Designing a nanobody against a YafQ family toxin

The target, a type II toxin-antitoxin system YafQ family toxin from Prevotellaceae: MELKVTTQFKKDLKRYKHHVNLMNSLEIVLCRLQEEGEVAPEYLPHPLRGDYKDCMECHVMDDFLLIWFDKSEPVIKLLRLGSHAELFGKGKKK

The starting nanobody (VHH): DVQLVESGGGLVQPGGSLRLSCAASESISNLKSYAWYRQGPGEQRELVAVIILLDITDYADSVKGRFTISRDNAKNMVYLLMSNLRPEDTAVYYCNRLNSGPWGQGTQVTVSS

A model of the two together, with the target as the first chain:
């Protein structure tokens, strides 16, 4: 699978570049996404609904979520990285 | 743990250029983040440049526009191209995985007329 990123994902990633545990876990998660197109069960992957139809979510670590779009084989589009409140709070986009 | 060995430092005149190299003991990946740090005399180590996963780059304000981080996966190398060097760039430069230790010995860059 080929991983692509959105502009918002780049911003999310730069915000957390100094968060050691998050960045380490994210590398592991993304490695398996790239190699196998899926995330290990311990990261609790599940599909999303509504505004994020056809998107997946997983828990990279406590309170940090990764959201990706996986319906464009052989491409996986990374959409968001952040806390539940940041991604699903009173923001405009989900 | 990954071993990263810095090289390419030296004495250079102000305004000069130098390319630092970082050799990795394992395959370089676009899913891993690598960084160059520096520590000047009597100073704390500071982040200089980072190449985050998927080739997203970021730089300290003090070097933005003068330094370029890159990687060559075929050679297992991370580079720091330094241009328009200034005396305040004098430091030991360290390459590492982003937010990782332990630190190597580094490579000394001295900018002096």
């Amino acid at each position: 699978m080929e991983l692509k990123v959105t502009t918002q994902f780049k911003k999310d990633l730069k915000r957390y570049k100094h968060h050691v545990n998050l960045m380490n876990s994210l590398e592991i998660v993304l490695c398996r996404l790239q190699e196998e197109g899926e995330v290990a069960p311990e990261y609790l992957p599940h599909p999303l609904r509504g505004d994020y139809k056809d998107c997946m979510e997983c828990h990279v670590m406590d309170d940090f979520l990764l959201i990706w779009f996986d319906k464009s084989e052989p491409v996986i589009k990374l959409l968001r990285l952040g806390s539940h409140a940041e991604l699903f709070g009173k923001g405009k986009k989900k | 743990d990954v071993q990263l060995v810095e090289s390419g430092g030296g004495l250079v005149q102000p305004g000069g250029s130098l390319r630092l190299s970082c050799a990795a003991s394992e395959s370089i990946s676009n899913l891993k983040s690598y960084a160059w740090y520096r520590q000047g005399p009597g100073e704390q180590r500071e982040l200089v440049a980072v190449i985050i996963l998927l080739d997203i780059t970021d730089y300290a304000d003090s070097v933005k526009g003068r330094f370029t981080i890159s990687r060559d996966n075929a050679k297992n190398m991370v580079y720091l191209l330094m241009s328009n060097l200034r005396p305040e760039d004098t430091a030991v430069y360290y390459c590492n995985r982003l937010n990782s230790g332990p630190w190597g010995q580094g490579t000394q860059v001295t900018v002096s007329s």

Residues are numbered sequentially along each chain, not by an antibody scheme. The site was largely helical, with target F9, K10, L13, K14, V20, M23, E27, L30, C31 and Q34 in helices, L3, V5 and L78 in strands, and K17, H18 and H19 in a loop. At the start, the binder's CDR1 lay against the target's stretch from E27 to Q34. CDR2 covered a hydrophobic patch and the neighboring lysines, while CDR3 reached E27 and the K17 loop.

All structures and effects on binding described here came from a prediction model, and none was measured in a laboratory. Each step applied one or more mutations to the binder and compared the result with the best design so far.

The first step, L31Y in CDR1, was predicted to be neutral. Leucine had rested against target L30, C31 and Q34. Tyrosine kept those partners, reached target L3 and used its hydroxyl-bearing side chain to cover more surface, with a hydrogen bond now joining the residue to Q34. The extra contacts brought no clear gain, so leucine stayed.

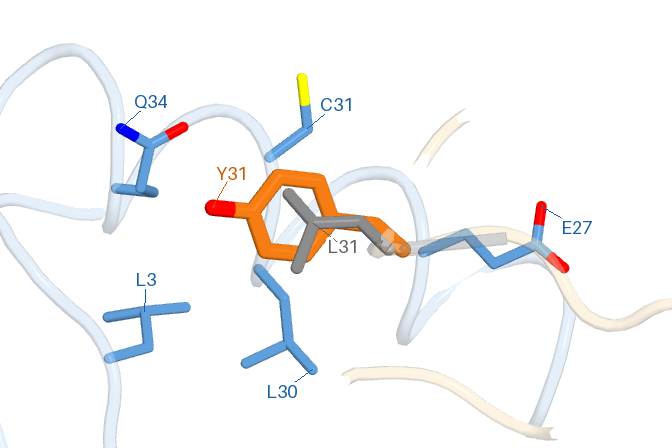
L31Y near target L3, E27, L30, C31 and Q34, with the old side chain in gray, the new one in orange and target residues in blue. The close-ups each come from a single predicted structure, whose polar contacts are dashed; the text goes by what most predictions agree on, which may be fewer bonds.

S33N, also in CDR1, was predicted to be tolerated. Serine had only grazed target M23 and E27, and asparagine grazed M23 alone. Exchanging small polar residues at the rim probably left little to gain or lose, and the mutation was not kept.

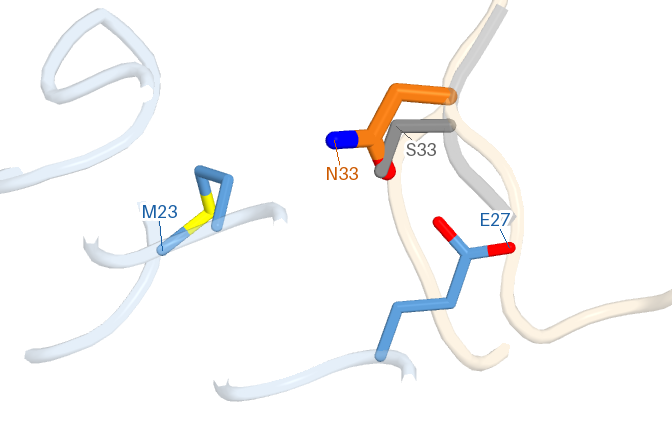
S33N beside target M23 and E27.

N30G made no appreciable difference to the score. The binder's asparagine had brushed target Q34, whereas glycine made no lasting contact. That faint touch seemed to contribute little in this design, which remained unchanged.

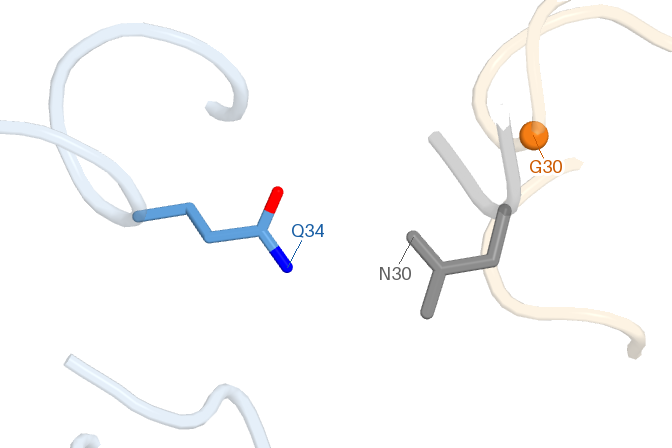
N30G next to target Q34.

The CDR1 pair L31V/K32Q was predicted to be advantageous. The shorter valine retained target L30 and C31 but gave up Q34, which now formed a hydrogen bond with binder N30. Glutamine lay against target E27, as lysine had, although it carried no charge to complement the acid. The loop may have settled more comfortably on the helix, but neither mutation could be credited separately. Both entered the best design so far.

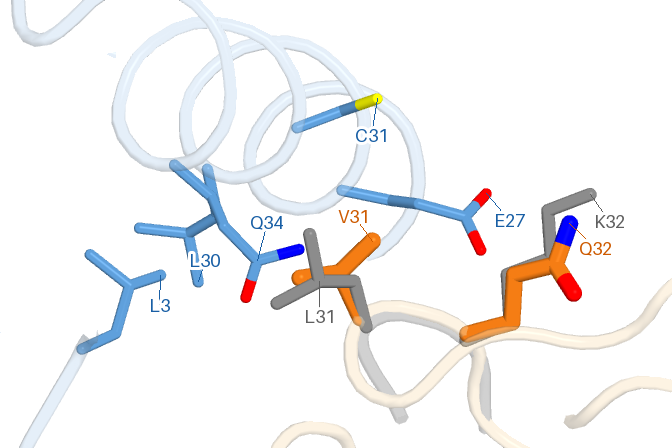
L31V/K32Q with target L3, E27, L30, C31 and Q34.

In CDR2, T57Y was predicted to be neutral. Binder residue 57 formed a hydrogen bond to target K14 through its backbone, which tyrosine could do as well as threonine. A contact between binder I52 and target K17, seen in the starting design, also reappeared, but without evident benefit. Threonine was retained.

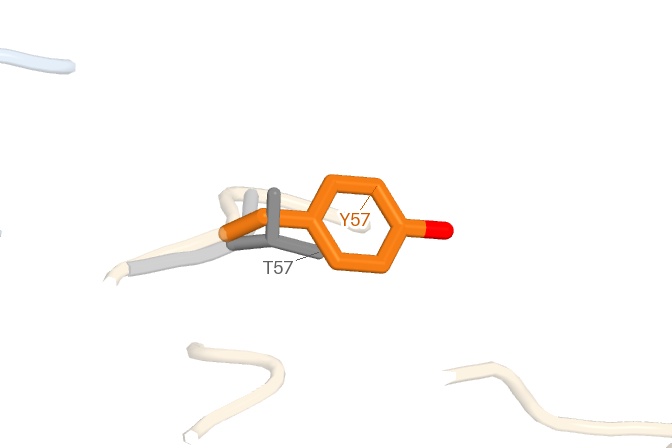
T57Y, with no target residue near enough to be drawn.

With I52L, the design was expected to be a stronger binder. Isoleucine had contacted target L13 and K14. Leucine kept both and added K17, while binder I56 gained contact with target L13. Lysine has a long hydrocarbon stem below its charged tip, and moving the binder's branch point outward may have improved the fit against these stems. L52 was carried forward.

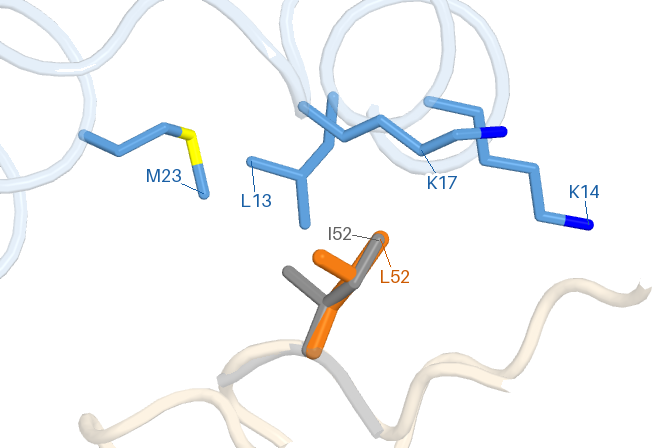
I52L among target L13, K14, K17 and M23.

The same exchange further along CDR2, I56L, was predicted to be severely damaging. Isoleucine had nestled among target V5, F9, K10, L13 and K14, but leucine reached only V5 and K10. Since the two residues are isomers, the loss pointed to shape: isoleucine branches at the beta carbon, close to the backbone, and this hollow seemed to suit that geometry. I56 stayed.

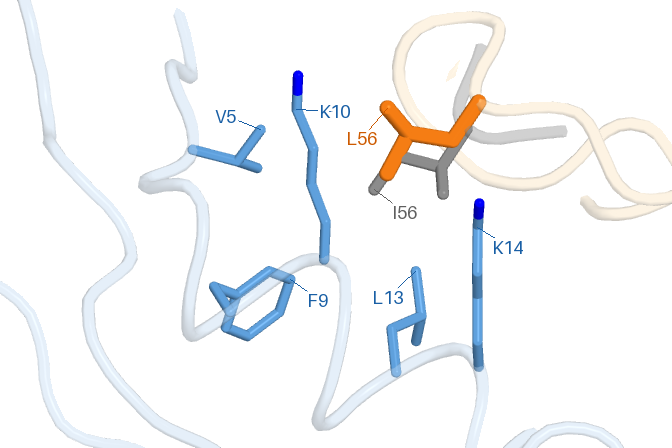
I56L with target V5, F9, K10, L13 and K14.

N99L in CDR3 was inferior by the score and was discarded. Asparagine had formed a hydrogen bond to the backbone of target K17 and leaned on V20. Leucine contacted target H18 and V20, but its side chain could not make that bond. The added nonpolar contact apparently did not repay the loss of a polar partner for the loop's backbone.

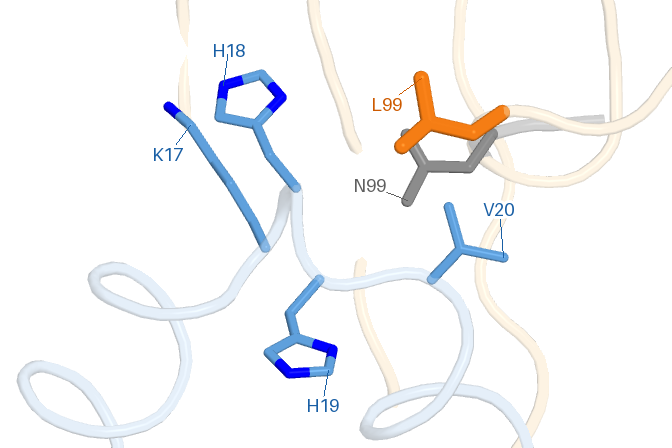
N99L beside target K17, H18, H19 and V20.

I56M was predicted to destabilize the complex. Methionine kept isoleucine's contacts with target V5, K10 and L13 but missed F9 and K14, and binder L52 lost K14 too. A flexible, unbranched chain probably filled this space less snugly, even though it was hydrophobic. Isoleucine again remained.

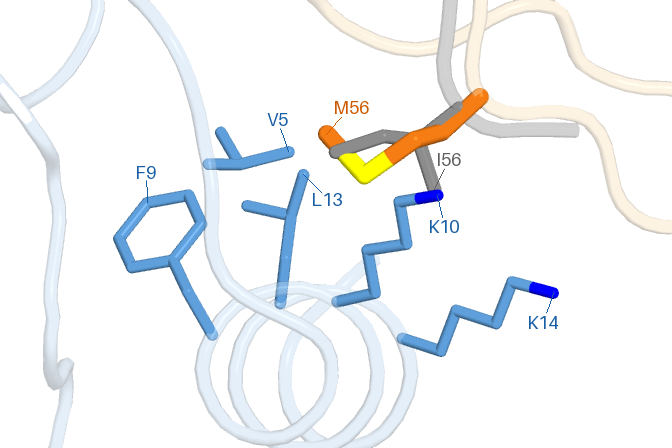
I56M among target V5, F9, K10, L13 and K14.

L53Y in CDR2 gave what was expected to be a much weaker binder. Leucine had lain against three target leucines, L13, L26 and L30, of which tyrosine retained only L30. A large, rigid ring ending in a hydroxyl was probably hard to accommodate on this nonpolar surface. The mutation was dropped.

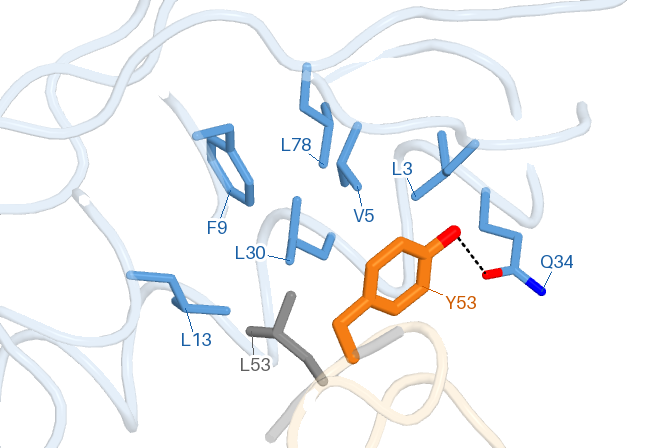
L53Y with target L3, V5, F9, L13, L30, Q34 and L78.

V31W/I56Q was predicted to be deleterious and was not adopted. Tryptophan extended valine's contacts with target L30 and C31 to L3, E27 and Q34, while glutamine kept only K10 and L13 of isoleucine's partners. Binder V50 gained target K17, but the hydrogen bond from binder N30 to Q34 disappeared, as did the Q32 contact and R97 salt bridge with target E27. The bulky ring may have displaced its neighbors, or the polar amide may have suited the hydrophobic hollow poorly. This step could not separate the two.

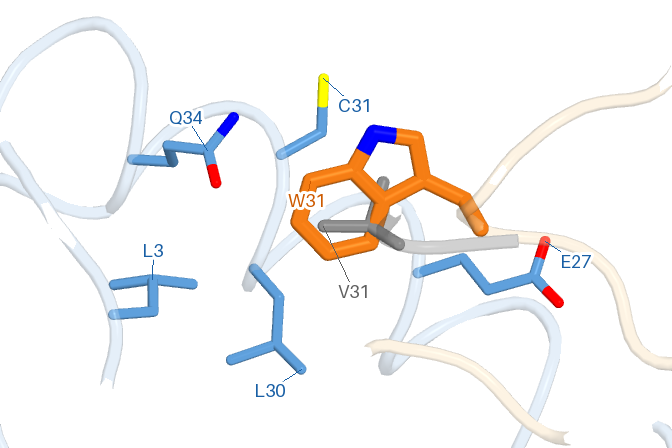
V31W near target L3, E27, L30, C31 and Q34.

The charge reversal R97E in CDR3 was predicted to be tolerated. Arginine had formed a salt bridge with target E27, whereas glutamate had no persistent partner. Binder Q32 also lost E27, and binder L54 lost target V5. The contacts did not explain the unchanged result, although exposed salt bridges often contribute little because water competes for both charges. R97 was left in place.

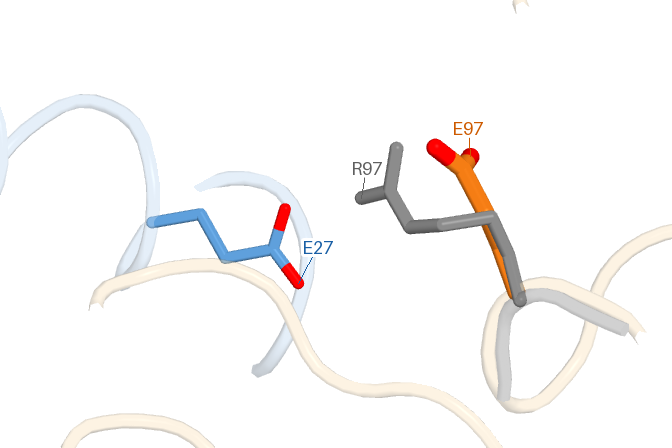
R97E opposite target E27.

L53R/L54T in CDR2 was predicted to be highly deleterious and was rejected. The two leucines had covered target L13, L26 and L30, and L3 and V5, respectively. The variant could not be placed on the target with confidence, so no new contacts could be assigned. Bringing a charge and a hydroxyl to this hydrophobic patch plausibly undermined the interface, though the share of each mutation was unknown.

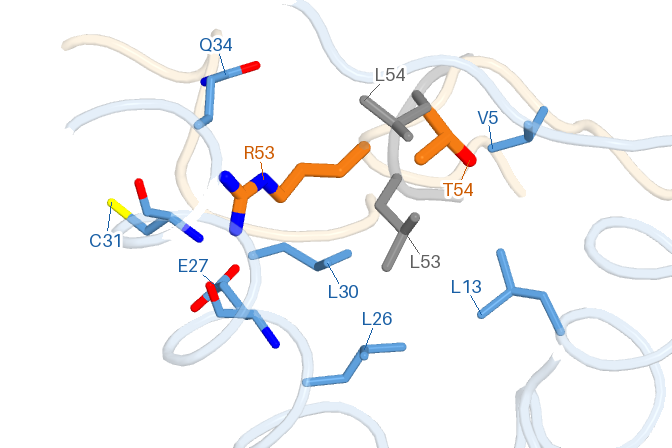
L53R/L54T, with the variant laid onto the earlier design's pose, near target V5, L13, L26, E27, L30, C31 and Q34.

L53P was predicted to stabilize the complex. Proline kept leucine's contacts with target L13 and L30 and gave up L26, while binder Q32 gained a hydrogen bond to target E27. Proline is compact and nonpolar, and its ring restricts the backbone, so it may have held CDR2 in a suitable turn without crowding the surface. That reading also fitted the poor results of the variants carrying the larger, more polar tyrosine and arginine. P53 joined the best design so far.

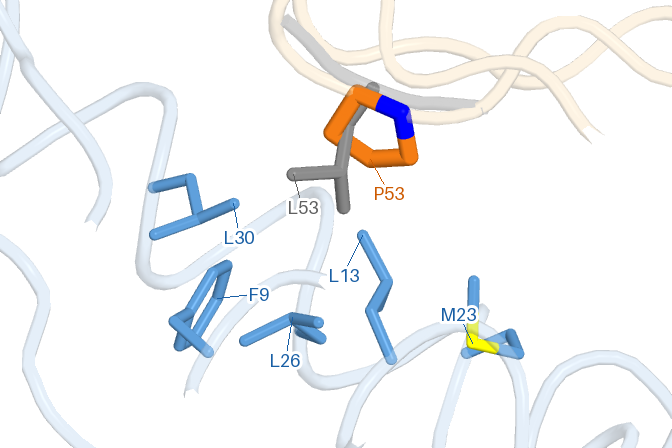
L53P with target F9, L13, M23, L26 and L30.

For N30I/I56V, the prediction was neutral. Binder I30 merely skimmed target Q34, where asparagine had made a hydrogen bond. In the preceding design, I56 had contacted target V5, F9, K10 and K14; valine contacted K10, L13 and K14, and the backbone bond from binder T57 to K14 was lost. Valine shares isoleucine's nonpolar beta branch, which may explain the tolerance, although the two mutations could have offset each other. Neither was kept.

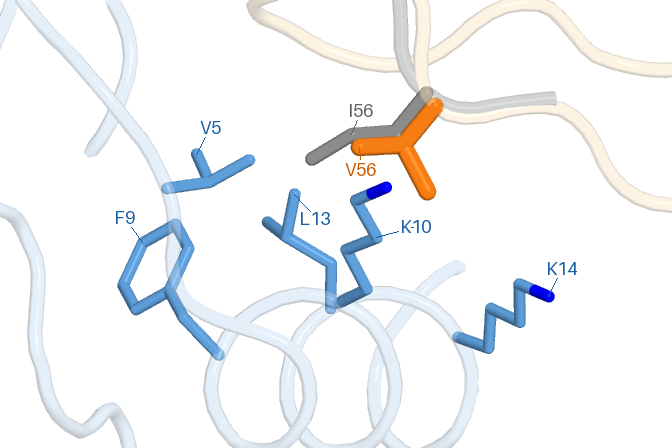
I56V among target V5, F9, K10, L13 and K14.

S100G in CDR3 was neither superior nor inferior by the score. Neither serine nor glycine engaged the target consistently. Binder P53 lost target L13 and binder N99 lost H18, without a clear penalty. The position appeared peripheral, and serine stayed.

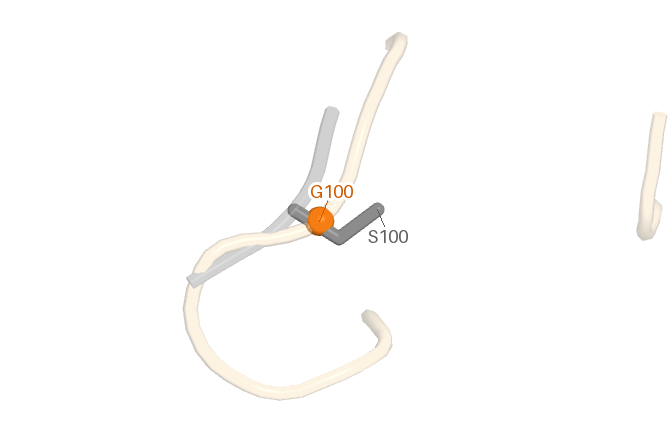
S100G, with no target residue close enough to be drawn.

I56F/T57S was predicted to destabilize the complex greatly and was set aside. Phenylalanine kept target K10 and K14 but lost V5 and F9. Serine only brushed K14, without threonine's backbone hydrogen bond. An aromatic ring too broad for the hollow would fit the earlier results at position 56, but a contribution from T57S could not be excluded.

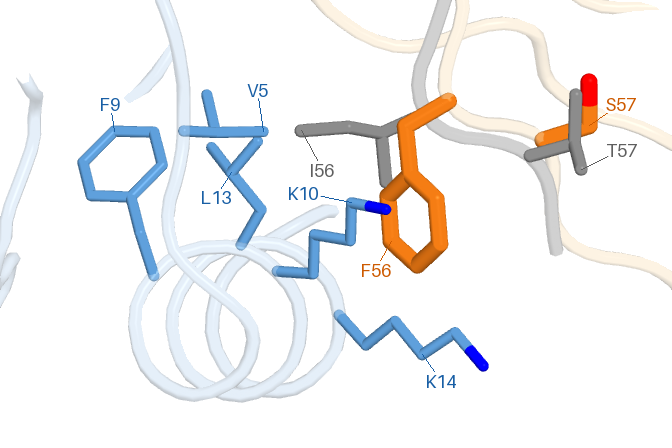
I56F/T57S near target V5, F9, K10, L13 and K14.

L54I was predicted to be tolerated. Both isomers lay against L3 and V5 on the target's strand. This part of the patch seemed less particular about branching than the hollow around binder residue 56. With no gain, leucine was retained.

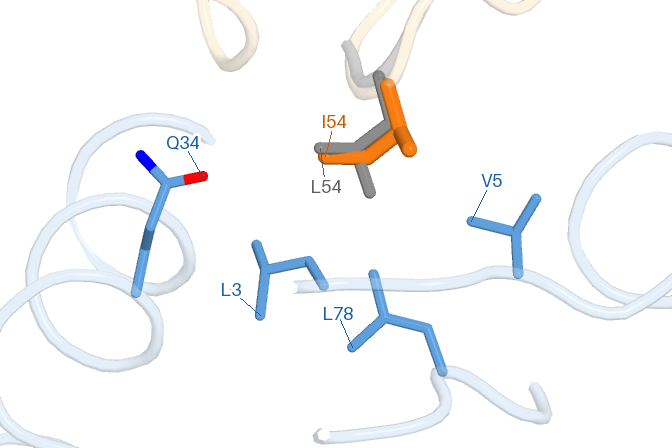
L54I beside target L3, V5, Q34 and L78.

S33D/I56T was expected to be a far weaker binder and was not kept. The nanobody shifted on the target, and neither new residue held a consistent contact. Serine's light touch on target M23 was gone, along with isoleucine's contacts with V5, F9, K10 and K14 and the backbone bond from binder T57 to K14. Threonine has valine's shape with a hydroxyl replacing a methyl, so beta branching alone may not suffice. However, the new negative charge at position 33 could also have been responsible.

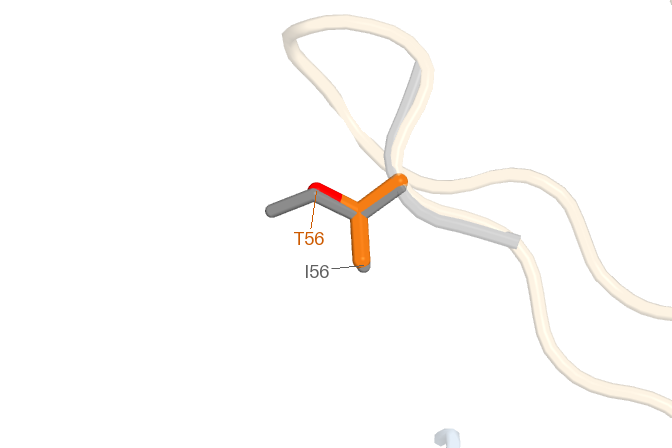
I56T, with the old binder laid onto the new pose and no target residue near enough to be drawn.

The best design overall carried L31V/K32Q/I52L/L53P. It was far superior to the starting nanobody by the score, and its interface was predicted with confidence.

Its sequence: DVQLVESGGGLVQPGGSLRLSCAASESISNVQSYAWYRQGPGEQRELVAVILPLDITDYADSVKGRFTISRDNAKNMVYLLMSNLRPEDTAVYYCNRLNSGPWGQGTQVTVSS

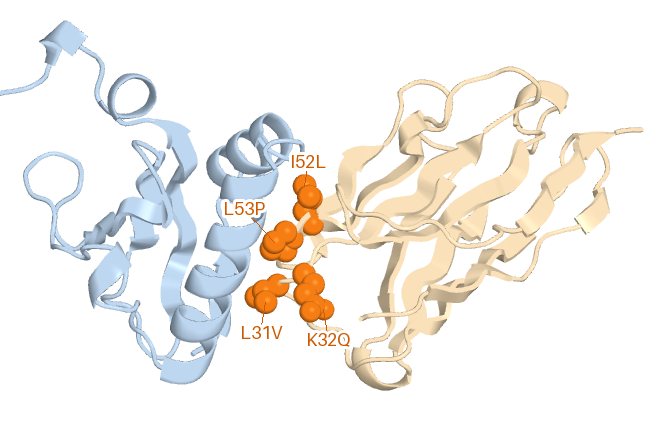
The final complex, with the target in pale blue, the binder in pale orange and side chains that differ from the start as orange spheres.

Taken together, the predictions favored a closely fitted, nonpolar CDR2 as the center of the interface. They preferred leucine at binder position 52, against target L13 and K14, and compact proline at 53, against L13 and L30. Either leucine or isoleucine served at 54, over target L3 and V5. Position 56, among target V5, F9, K10 and K14, called for a nonpolar, beta-branched side chain: isoleucine, or possibly valine.

Around this center, the predictions favored V31 and Q32 as a pair, facing target L30, C31 and E27, and asparagine at 99 to bond with the backbone of target K17. Binder T57 supplied a backbone bond to K14 that tyrosine also maintained. Binder D58 formed a salt bridge with K17 and L98 rested against the same lysine, but neither was varied. Positions 30, 97 and 100 appeared more forgiving.

The changes to avoid, according to the predictions, were leucine or methionine at 56, tyrosine at 53 and leucine at 99. Aromatic or polar residues at 56, and arginine at 53 with threonine at 54, were also disfavored, though only as parts of double mutations. On this target, the predictions rewarded a well-shaped side chain more reliably than an additional contact.